# Substitutions in a minibinder against ribosome-binding factor A

The target is ribosome-binding factor A from Mycoplasmatota, possibly a single domain of it.

Target sequence: MSKIKTLRLEATIHKLLSQAISTEINNSLIKTSVITAIKLSDDKSVAKIYIDCLIPNNIAKTLQAYKDATGVFRHVLSKHLTIRRIPQLVFYYDDSISKGAKIDQILAEIKQEKKENHE

Starting binder: MSVKELRRKFPEAFKRLEELGISERELEEVFSKMEGEFLARAQMNLINLVLQGASRKQIREFLELSEIVYKEEMRRQRRERRRGKGRKGHQ

The two are predicted to dock like this:
């Protein structure tokens, strides 16, 4: 019950922040990044926002850009959410896409080596 | 990854792209200009945006900016080579 309500709130925040990026933000680092996940803390005081960007070396600058835009994001949330307190927004790098692509390449190389050895 | 392979892996995302009027040719035109880890990240970020319910405008803006970012990154790498880093000019 409370888990389902938490998941719905996370999805709503995800949607609202993604829409805010499209309509309220002009920063190209933010516009070429993606929010990959949102996780609320148990007491709902903090929203952890996971970000990936196109160039890994830009992640520090991208995270700073999100931090600088927090006021815009919180304003959008306050307009559309009916919760008493807007959670604090904290931004993290999500490197799972990079790890997944690298892992897939390693697995393909291993499969090719096994085929050659078995022949 | 080719666009046809990407469609096979993420059919729900491509169903939404089709509903939004974004063709495989349009995607191929953008992605054919990219390579390596940048291409992989751009493709996965696109899939995430589509599955999040991004509008046609958001998706086209993402694709356009991604191409610009890629070209700027390649120019940056080229400038680093001319300054001697690409020539292995270690001191």

None of these binders has been made or tested; all structures and binding effects are computed predictions.

## Step 1: Q52D

Q: Is Q52D predicted to raise, lower or preserve binding?

A: Lower it. Q52, on binder helix 4, hydrogen-bonds to the target's H14 and the backbone of I35. The variant has no reliable pose, perhaps because aspartate is too short and lacks glutamine's hydrogen-bond donor. The starting design remains the parent, the best design so far.

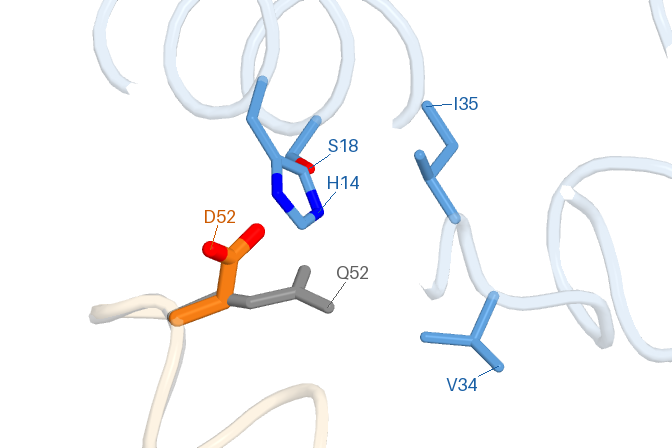
Q52D overlaid on the parent's pose near target H14 and I35, with the old side chain gray, the new orange and target residues blue. Throughout, dashed lines are the polar contacts of just the one model drawn; only those that persist from model to model count as bonds in the text.

## Step 2: Q58E

Q: Which label fits the predicted effect of Q58E: beneficial, detrimental or neutral?

A: Detrimental. Q58, on binder helix 5, hydrogen-bonds to the backbone of target S18 and rests against S22. Glutamate has a similar shape but cannot donate a hydrogen bond, and its negative charge may suit this site poorly. The binder no longer docks convincingly, so the parent stays.

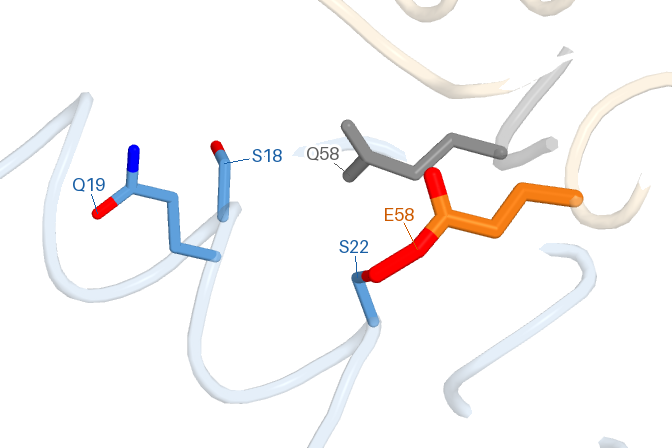
Q58E beside target S18, Q19 and S22.

## Step 3: E61D/E73N

Q: Is E61D/E73N predicted to improve on the parent?

A: No, it is a step backward. On binder helix 5, E61 forms a salt bridge with target K31, and E73 lies against target I55. Both side chains become shorter, and the pose becomes uncertain. Neither substitution can be blamed individually, and both are dropped.

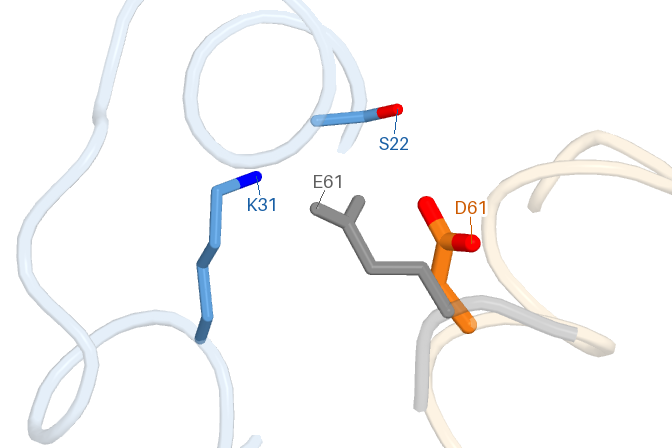
E61D near target S22 and K31.

## Step 4: F62L

Q: What consequence does F62L have for predicted binding?

A: It becomes weaker. The ring of F62, on binder helix 5, sits against target T32. Leucine is also hydrophobic, yet gives no dependable pose, suggesting that the ring's size or flat face matters. F62 stays.

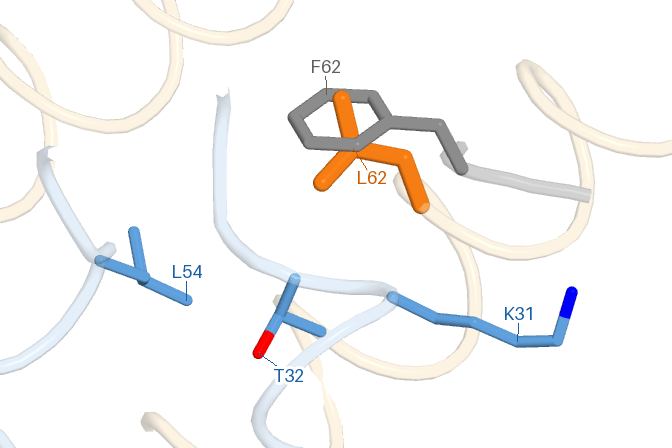
F62L near target K31, T32 and L54.

## Step 5: V69M

Q: Does V69M raise, lower or preserve modelled binding?

A: It raises it. V69, on binder helix 5, touches target T32 and I55. The longer methionine also reaches L29 and L54, while binder N45 gains contact with target L54 and binder L65 with target S28. The gain could come from methionine itself or from this wider settling of the interface. The variant becomes the parent.

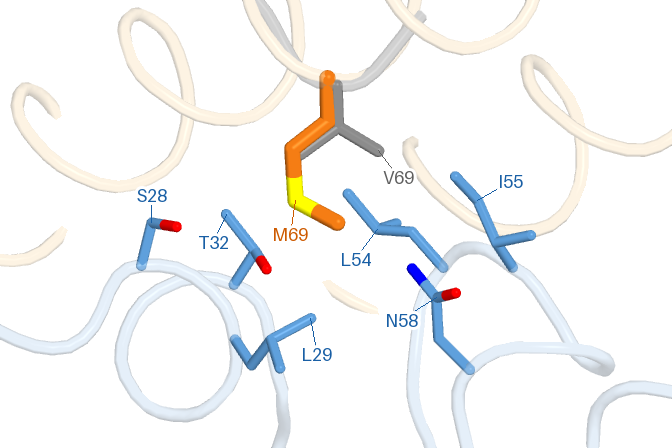
V69M among target L29, T32, L54 and I55, with the old binder overlaid on the new pose.

## Step 6: N48D/Q52R

Q: Choose a label for the predicted effect of N48D/Q52R: beneficial, detrimental or neutral.

A: Strongly detrimental. On binder helix 4, N48 only grazes target V34, I97 and K102, while Q52 hydrogen-bonds to the backbone of target I35. No reliable pose remains. An acid near hydrophobic residues or a bulky arginine at the backbone contact could be responsible. The pair is discarded.

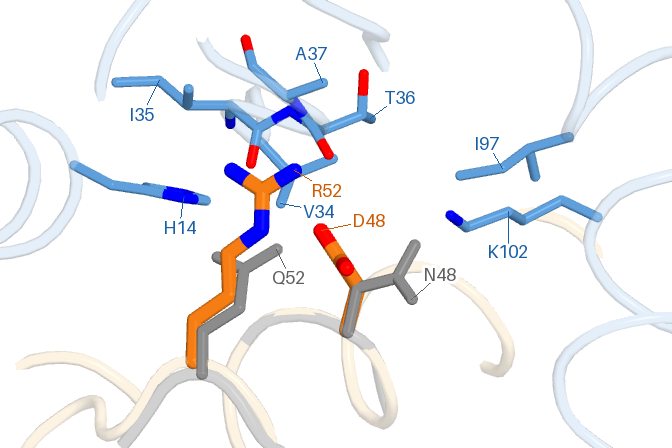
N48D/Q52R overlaid on the parent's pose near target H14, V34, I35 and I97.

## Step 7: Q58R

Q: Is the Q58R variant expected to bind better than the parent?

A: No, they are roughly equal. Arginine gives up glutamine's hydrogen bond to the backbone of target S18, but keeps the S22 contact and bonds to the backbone of K31 and S33. One set of bonds seems to compensate for the other, consistent with a site that suits donors. The parent keeps Q58.

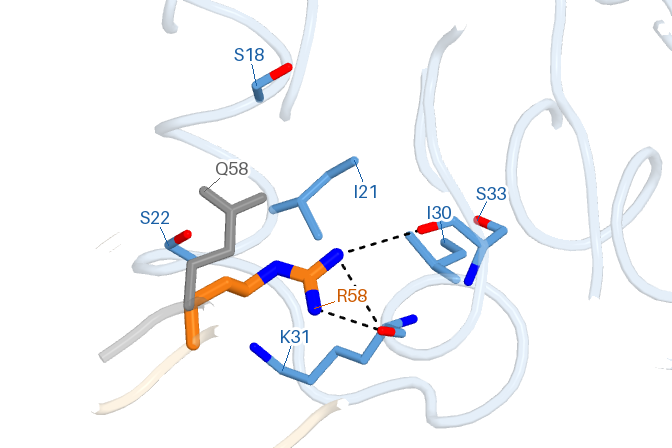
Q58R near target S18, S22, K31 and S33.

## Step 8: N45D

Q: How does N45D affect predicted binding?

A: It becomes much weaker. N45, on binder helix 4, lies against the target's hydrophobic V34 and L54. Aspartate would bring a charge onto that patch, close to the target's acidic D52, which may explain why no convincing pose emerges. The substitution is dropped.

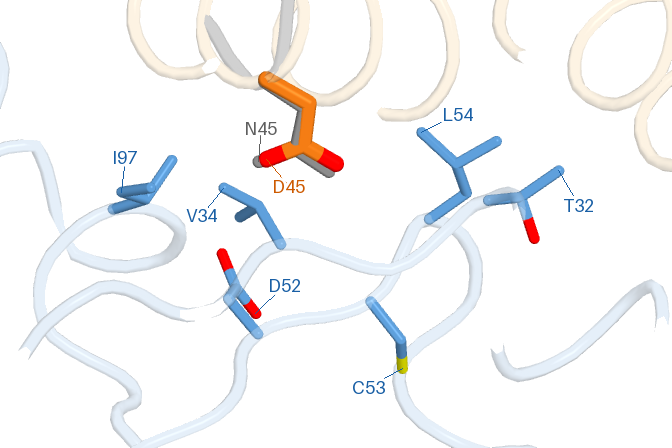
N45D overlaid on the parent's pose near target V34, D52 and L54.

## Step 9: K9R/E61S

Q: Indicate whether K9R/E61S raises, lowers or preserves predicted binding.

A: It lowers it sharply. K9, on binder helix 1, has no lasting contact with the target, while E61 forms the salt bridge to target K31. Serine cannot keep that bridge, but the paired change does not show why the pose becomes unreliable. The parent is unchanged.

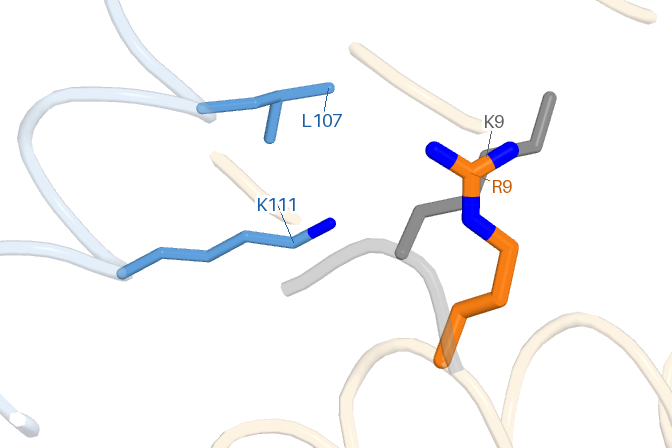
K9R near target L107 and K111.

## Step 10: N45I

Q: Is the modelled effect of N45I beneficial, detrimental or neutral?

A: Strongly beneficial. Isoleucine keeps asparagine's contacts with target V34 and L54 and adds C53. A compact, branched hydrocarbon probably covers this patch without the cost of burying a polar amide. Elsewhere, binder F10 and L51 gain contacts with the target helix carrying I103, I106 and L107, although binder R41 stops packing against L54. N45I joins V69M in the parent.

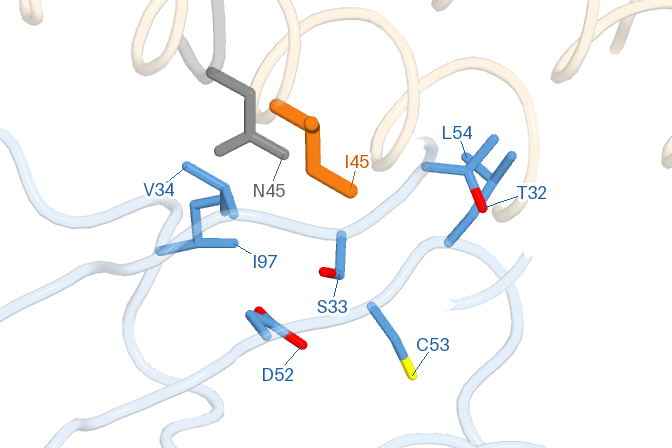
N45I against target V34, C53 and L54.

## Step 11: R41Y/F62N

Q: Is R41Y/F62N predicted to be an improvement on the parent?

A: No, it is a large step backward. R41, on binder helix 4, forms a salt bridge with target D52 and hydrogen-bonds to the backbone of C53. Tyrosine loses both, lying instead against L54, P56 and S98. N62 trades the ring's packing on target T32 for a hydrogen bond to the K31 backbone. Contacts with target I103 and L107 also disappear. Either substitution could be at fault, and neither is kept.

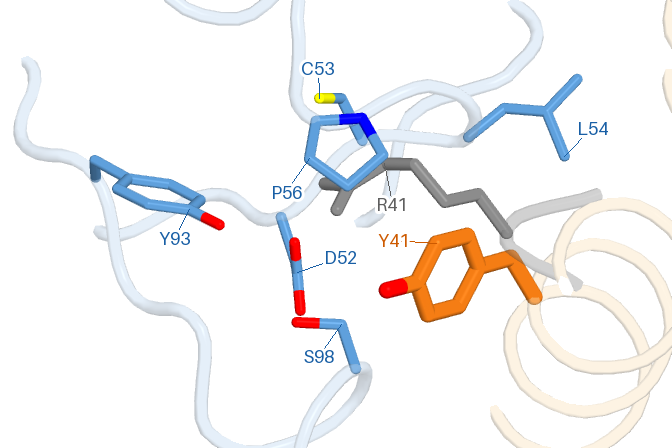
R41Y near target D52, L54, P56 and S98.

## Step 12: I45M/E73Y

Q: What does I45M/E73Y do to computed binding?

A: It becomes much weaker. Methionine retains the contacts with target V34, C53 and L54 and adds D52, while tyrosine lies against target I55, which E73 only brushes. These contacts do not explain the loss, and the substitutions are not tested separately. The parent stays.

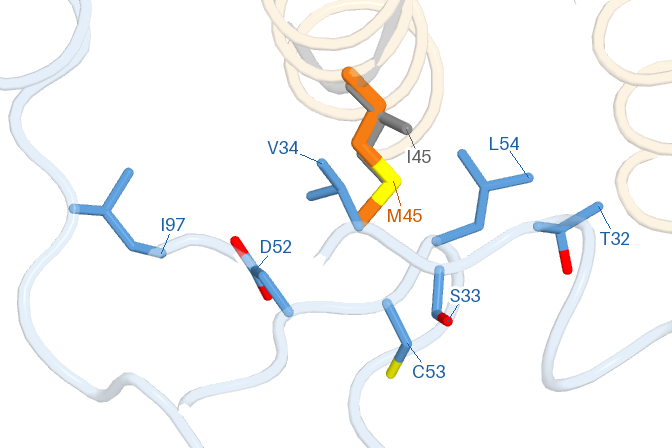
I45M near target V34, D52, C53 and L54.

## Step 13: I45R

Q: Is I45R expected to raise, lower or preserve binding?

A: Lower it greatly. Replacing isoleucine's packing on target V34, C53 and L54 with a long, charged side chain leaves no trustworthy pose. Together with N45D, this suggests that the patch rejects charge of either sign. I45 stays.

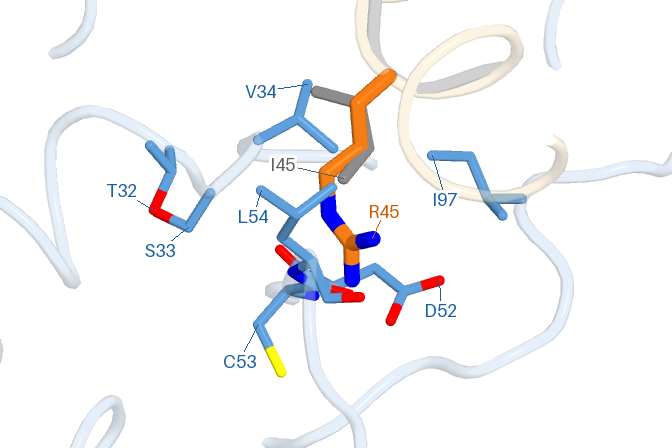
I45R overlaid on the parent's pose near target V34, C53 and L54.

## Step 14: A42F/N48A

Q: Which label describes A42F/N48A in the prediction: beneficial, detrimental or neutral?

A: Beneficial. On binder helix 4, F42 packs against target L54, which alanine scarcely reaches, and A48 keeps asparagine's contact with target I97. Binder M44 gains target G100 and binder M69 gains target S28 and L29, though binder Q52 loses its hydrogen bond to target H14. Both substitutions make the surface less polar or more fully packed, a plausible benefit that cannot be assigned to either alone. Both enter the parent.

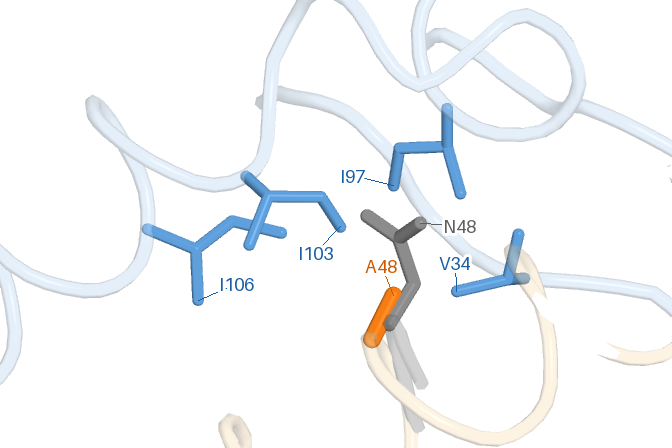
N48A near target V34, I97, I103 and I106.

## Step 15: F62Q

Q: Is F62Q predicted to outperform the parent?

A: No, it falls far behind. Glutamine loses the ring's contact with target T32 and only skims L54. The binder shifts, losing contacts with target S28 and L107 and the hydrogen bond to the I35 backbone. As with F62L, the inference is that the ring helps seat the binder. F62 is retained.

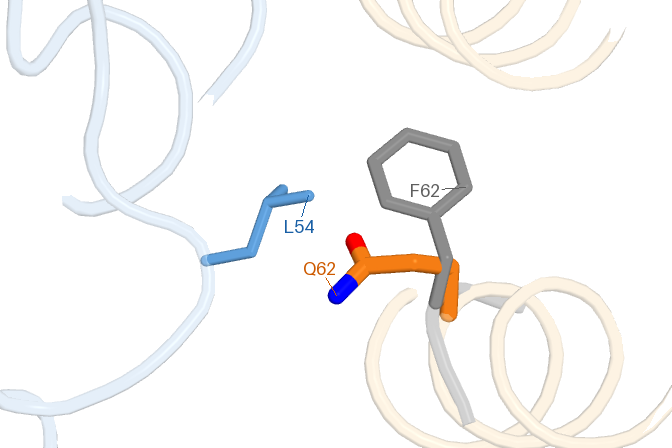
F62Q near target L54, with the old binder overlaid on the new pose.

## Step 16: M69S

Q: What consequence does M69S have for modelled binding?

A: Essentially none. Methionine lies against target S28, L29, T32 and L54, whereas serine hardly reaches T32, L54 and I55. The contacts do not explain this tolerance, given the earlier gain from V69M; the strengthened helix 4 may now compensate. The parent keeps M69.

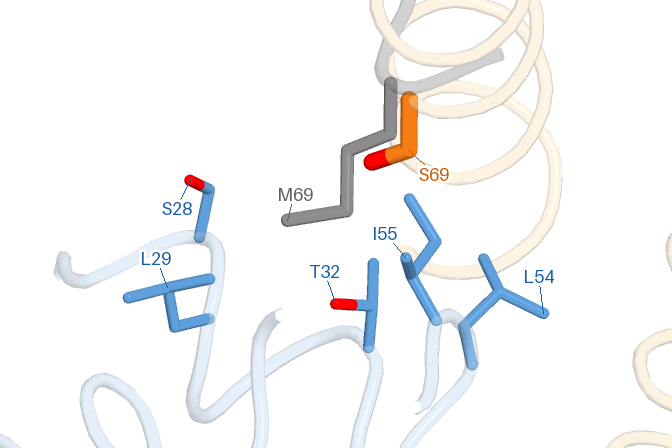
M69S near target S28, L29, T32 and L54.

## Step 17: E61S

Q: Does E61S raise, lower or preserve predicted binding?

A: It roughly preserves it. The salt bridge to target K31 disappears, and serine makes no steady contact. Binder R41 and F62 gain packing against target L54, while binder M69 loses target S28. The bridge thus appears dispensable here, so the loss in step 9 may reflect K9R, the combination or that earlier parent. E61 stays.

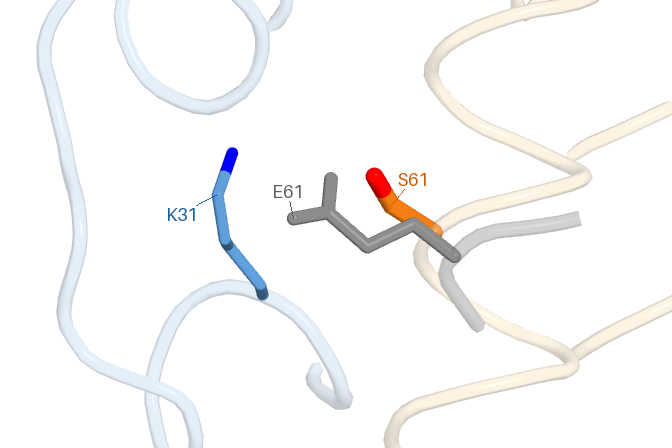
E61S beside target K31.

## Step 18: R41E

Q: Would you label the computed effect of R41E beneficial, detrimental or neutral?

A: Strongly detrimental. Binder R41 pairs with target D52, hydrogen-bonds to S98 and the backbone of C53 and L54, and rests against P56. Glutamate cannot donate those bonds and would probably repel D52. No credible pose remains, and the substitution is dropped.

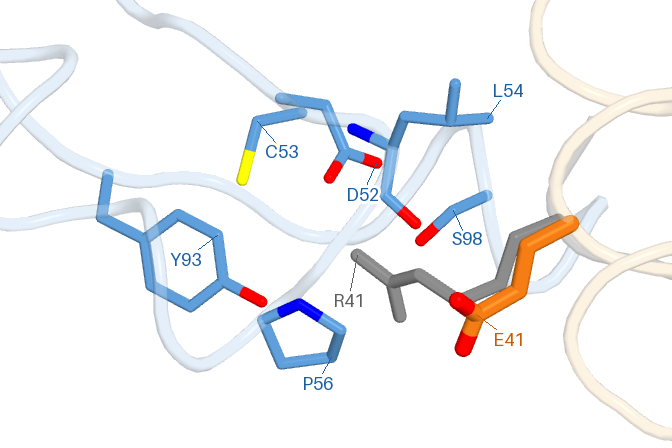
R41E overlaid on the parent's pose near target D52, C53, L54 and S98.

## Step 19: R41M

Q: Is R41M predicted to improve on the parent?

A: No, it is a major step backward. Methionine resembles arginine's hydrocarbon stem but lacks the charged tip that binds target D52 and the adjoining loop backbone. The pose again becomes unreliable, even without a repelling charge, suggesting that arginine's polar network itself is needed. R41 stays.

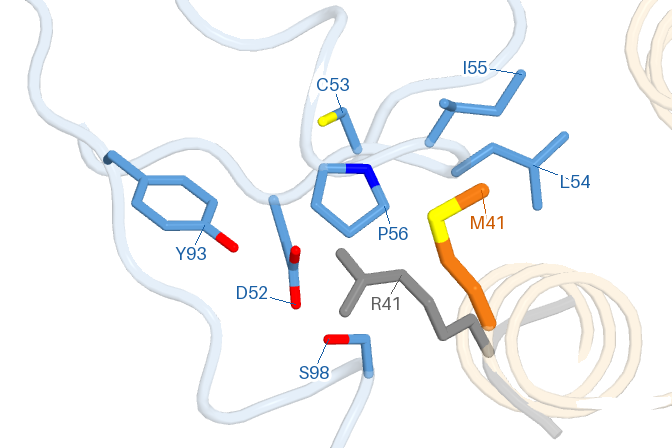
R41M overlaid on the parent's pose near target D52, C53, L54 and P56.

## The final design: A42F/I45, N48A and V69M

The best design is the parent from step 14, carrying A42F/N45I/N48A/V69M. It is predicted to bind far better than the starting design, with a confidently modelled interface.

Final binder: MSVKELRRKFPEAFKRLEELGISERELEEVFSKMEGEFLARFQMILIALVLQGASRKQIREFLELSEIMYKEEMRRQRRERRRGKGRKGHQ

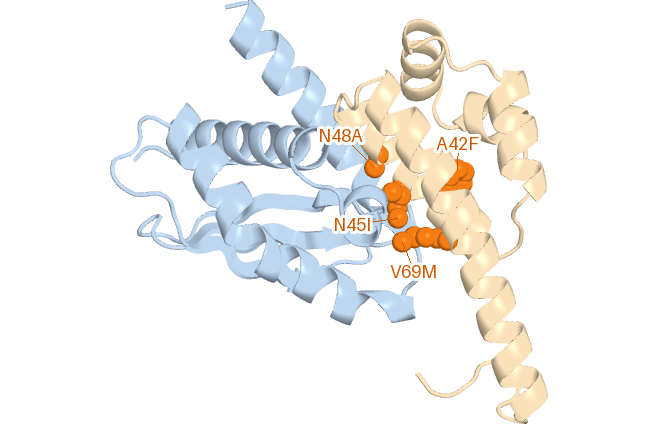
The final complex, with the target pale blue, the binder pale orange and side chains that differ from the start as orange spheres.

## What this target wants from a binder

The predictions favor hydrophobic packing around target V34 and L54, anchored by precise polar contacts. Binder helix 4 carries much of this, with isoleucine at 45, arginine at 41 facing target D52, and glutamine at 52 meeting the target's I35 backbone. F42 and A48 are favored as a pair. Binder F10, I47 and L51 cover the target helix from I103 to I110, though they are never varied.

On binder helix 5, the predictions favor phenylalanine at 62 against target T32 and a hydrogen-bond donor, glutamine or arginine, at 58. Methionine beats valine at 69 early on, but in the final design either 69 or 61 tolerates serine.

The predictions argue against charge at binder position 45, acids at 52 or 58, and replacing R41 or F62. Added contacts alone do not guarantee better predicted binding.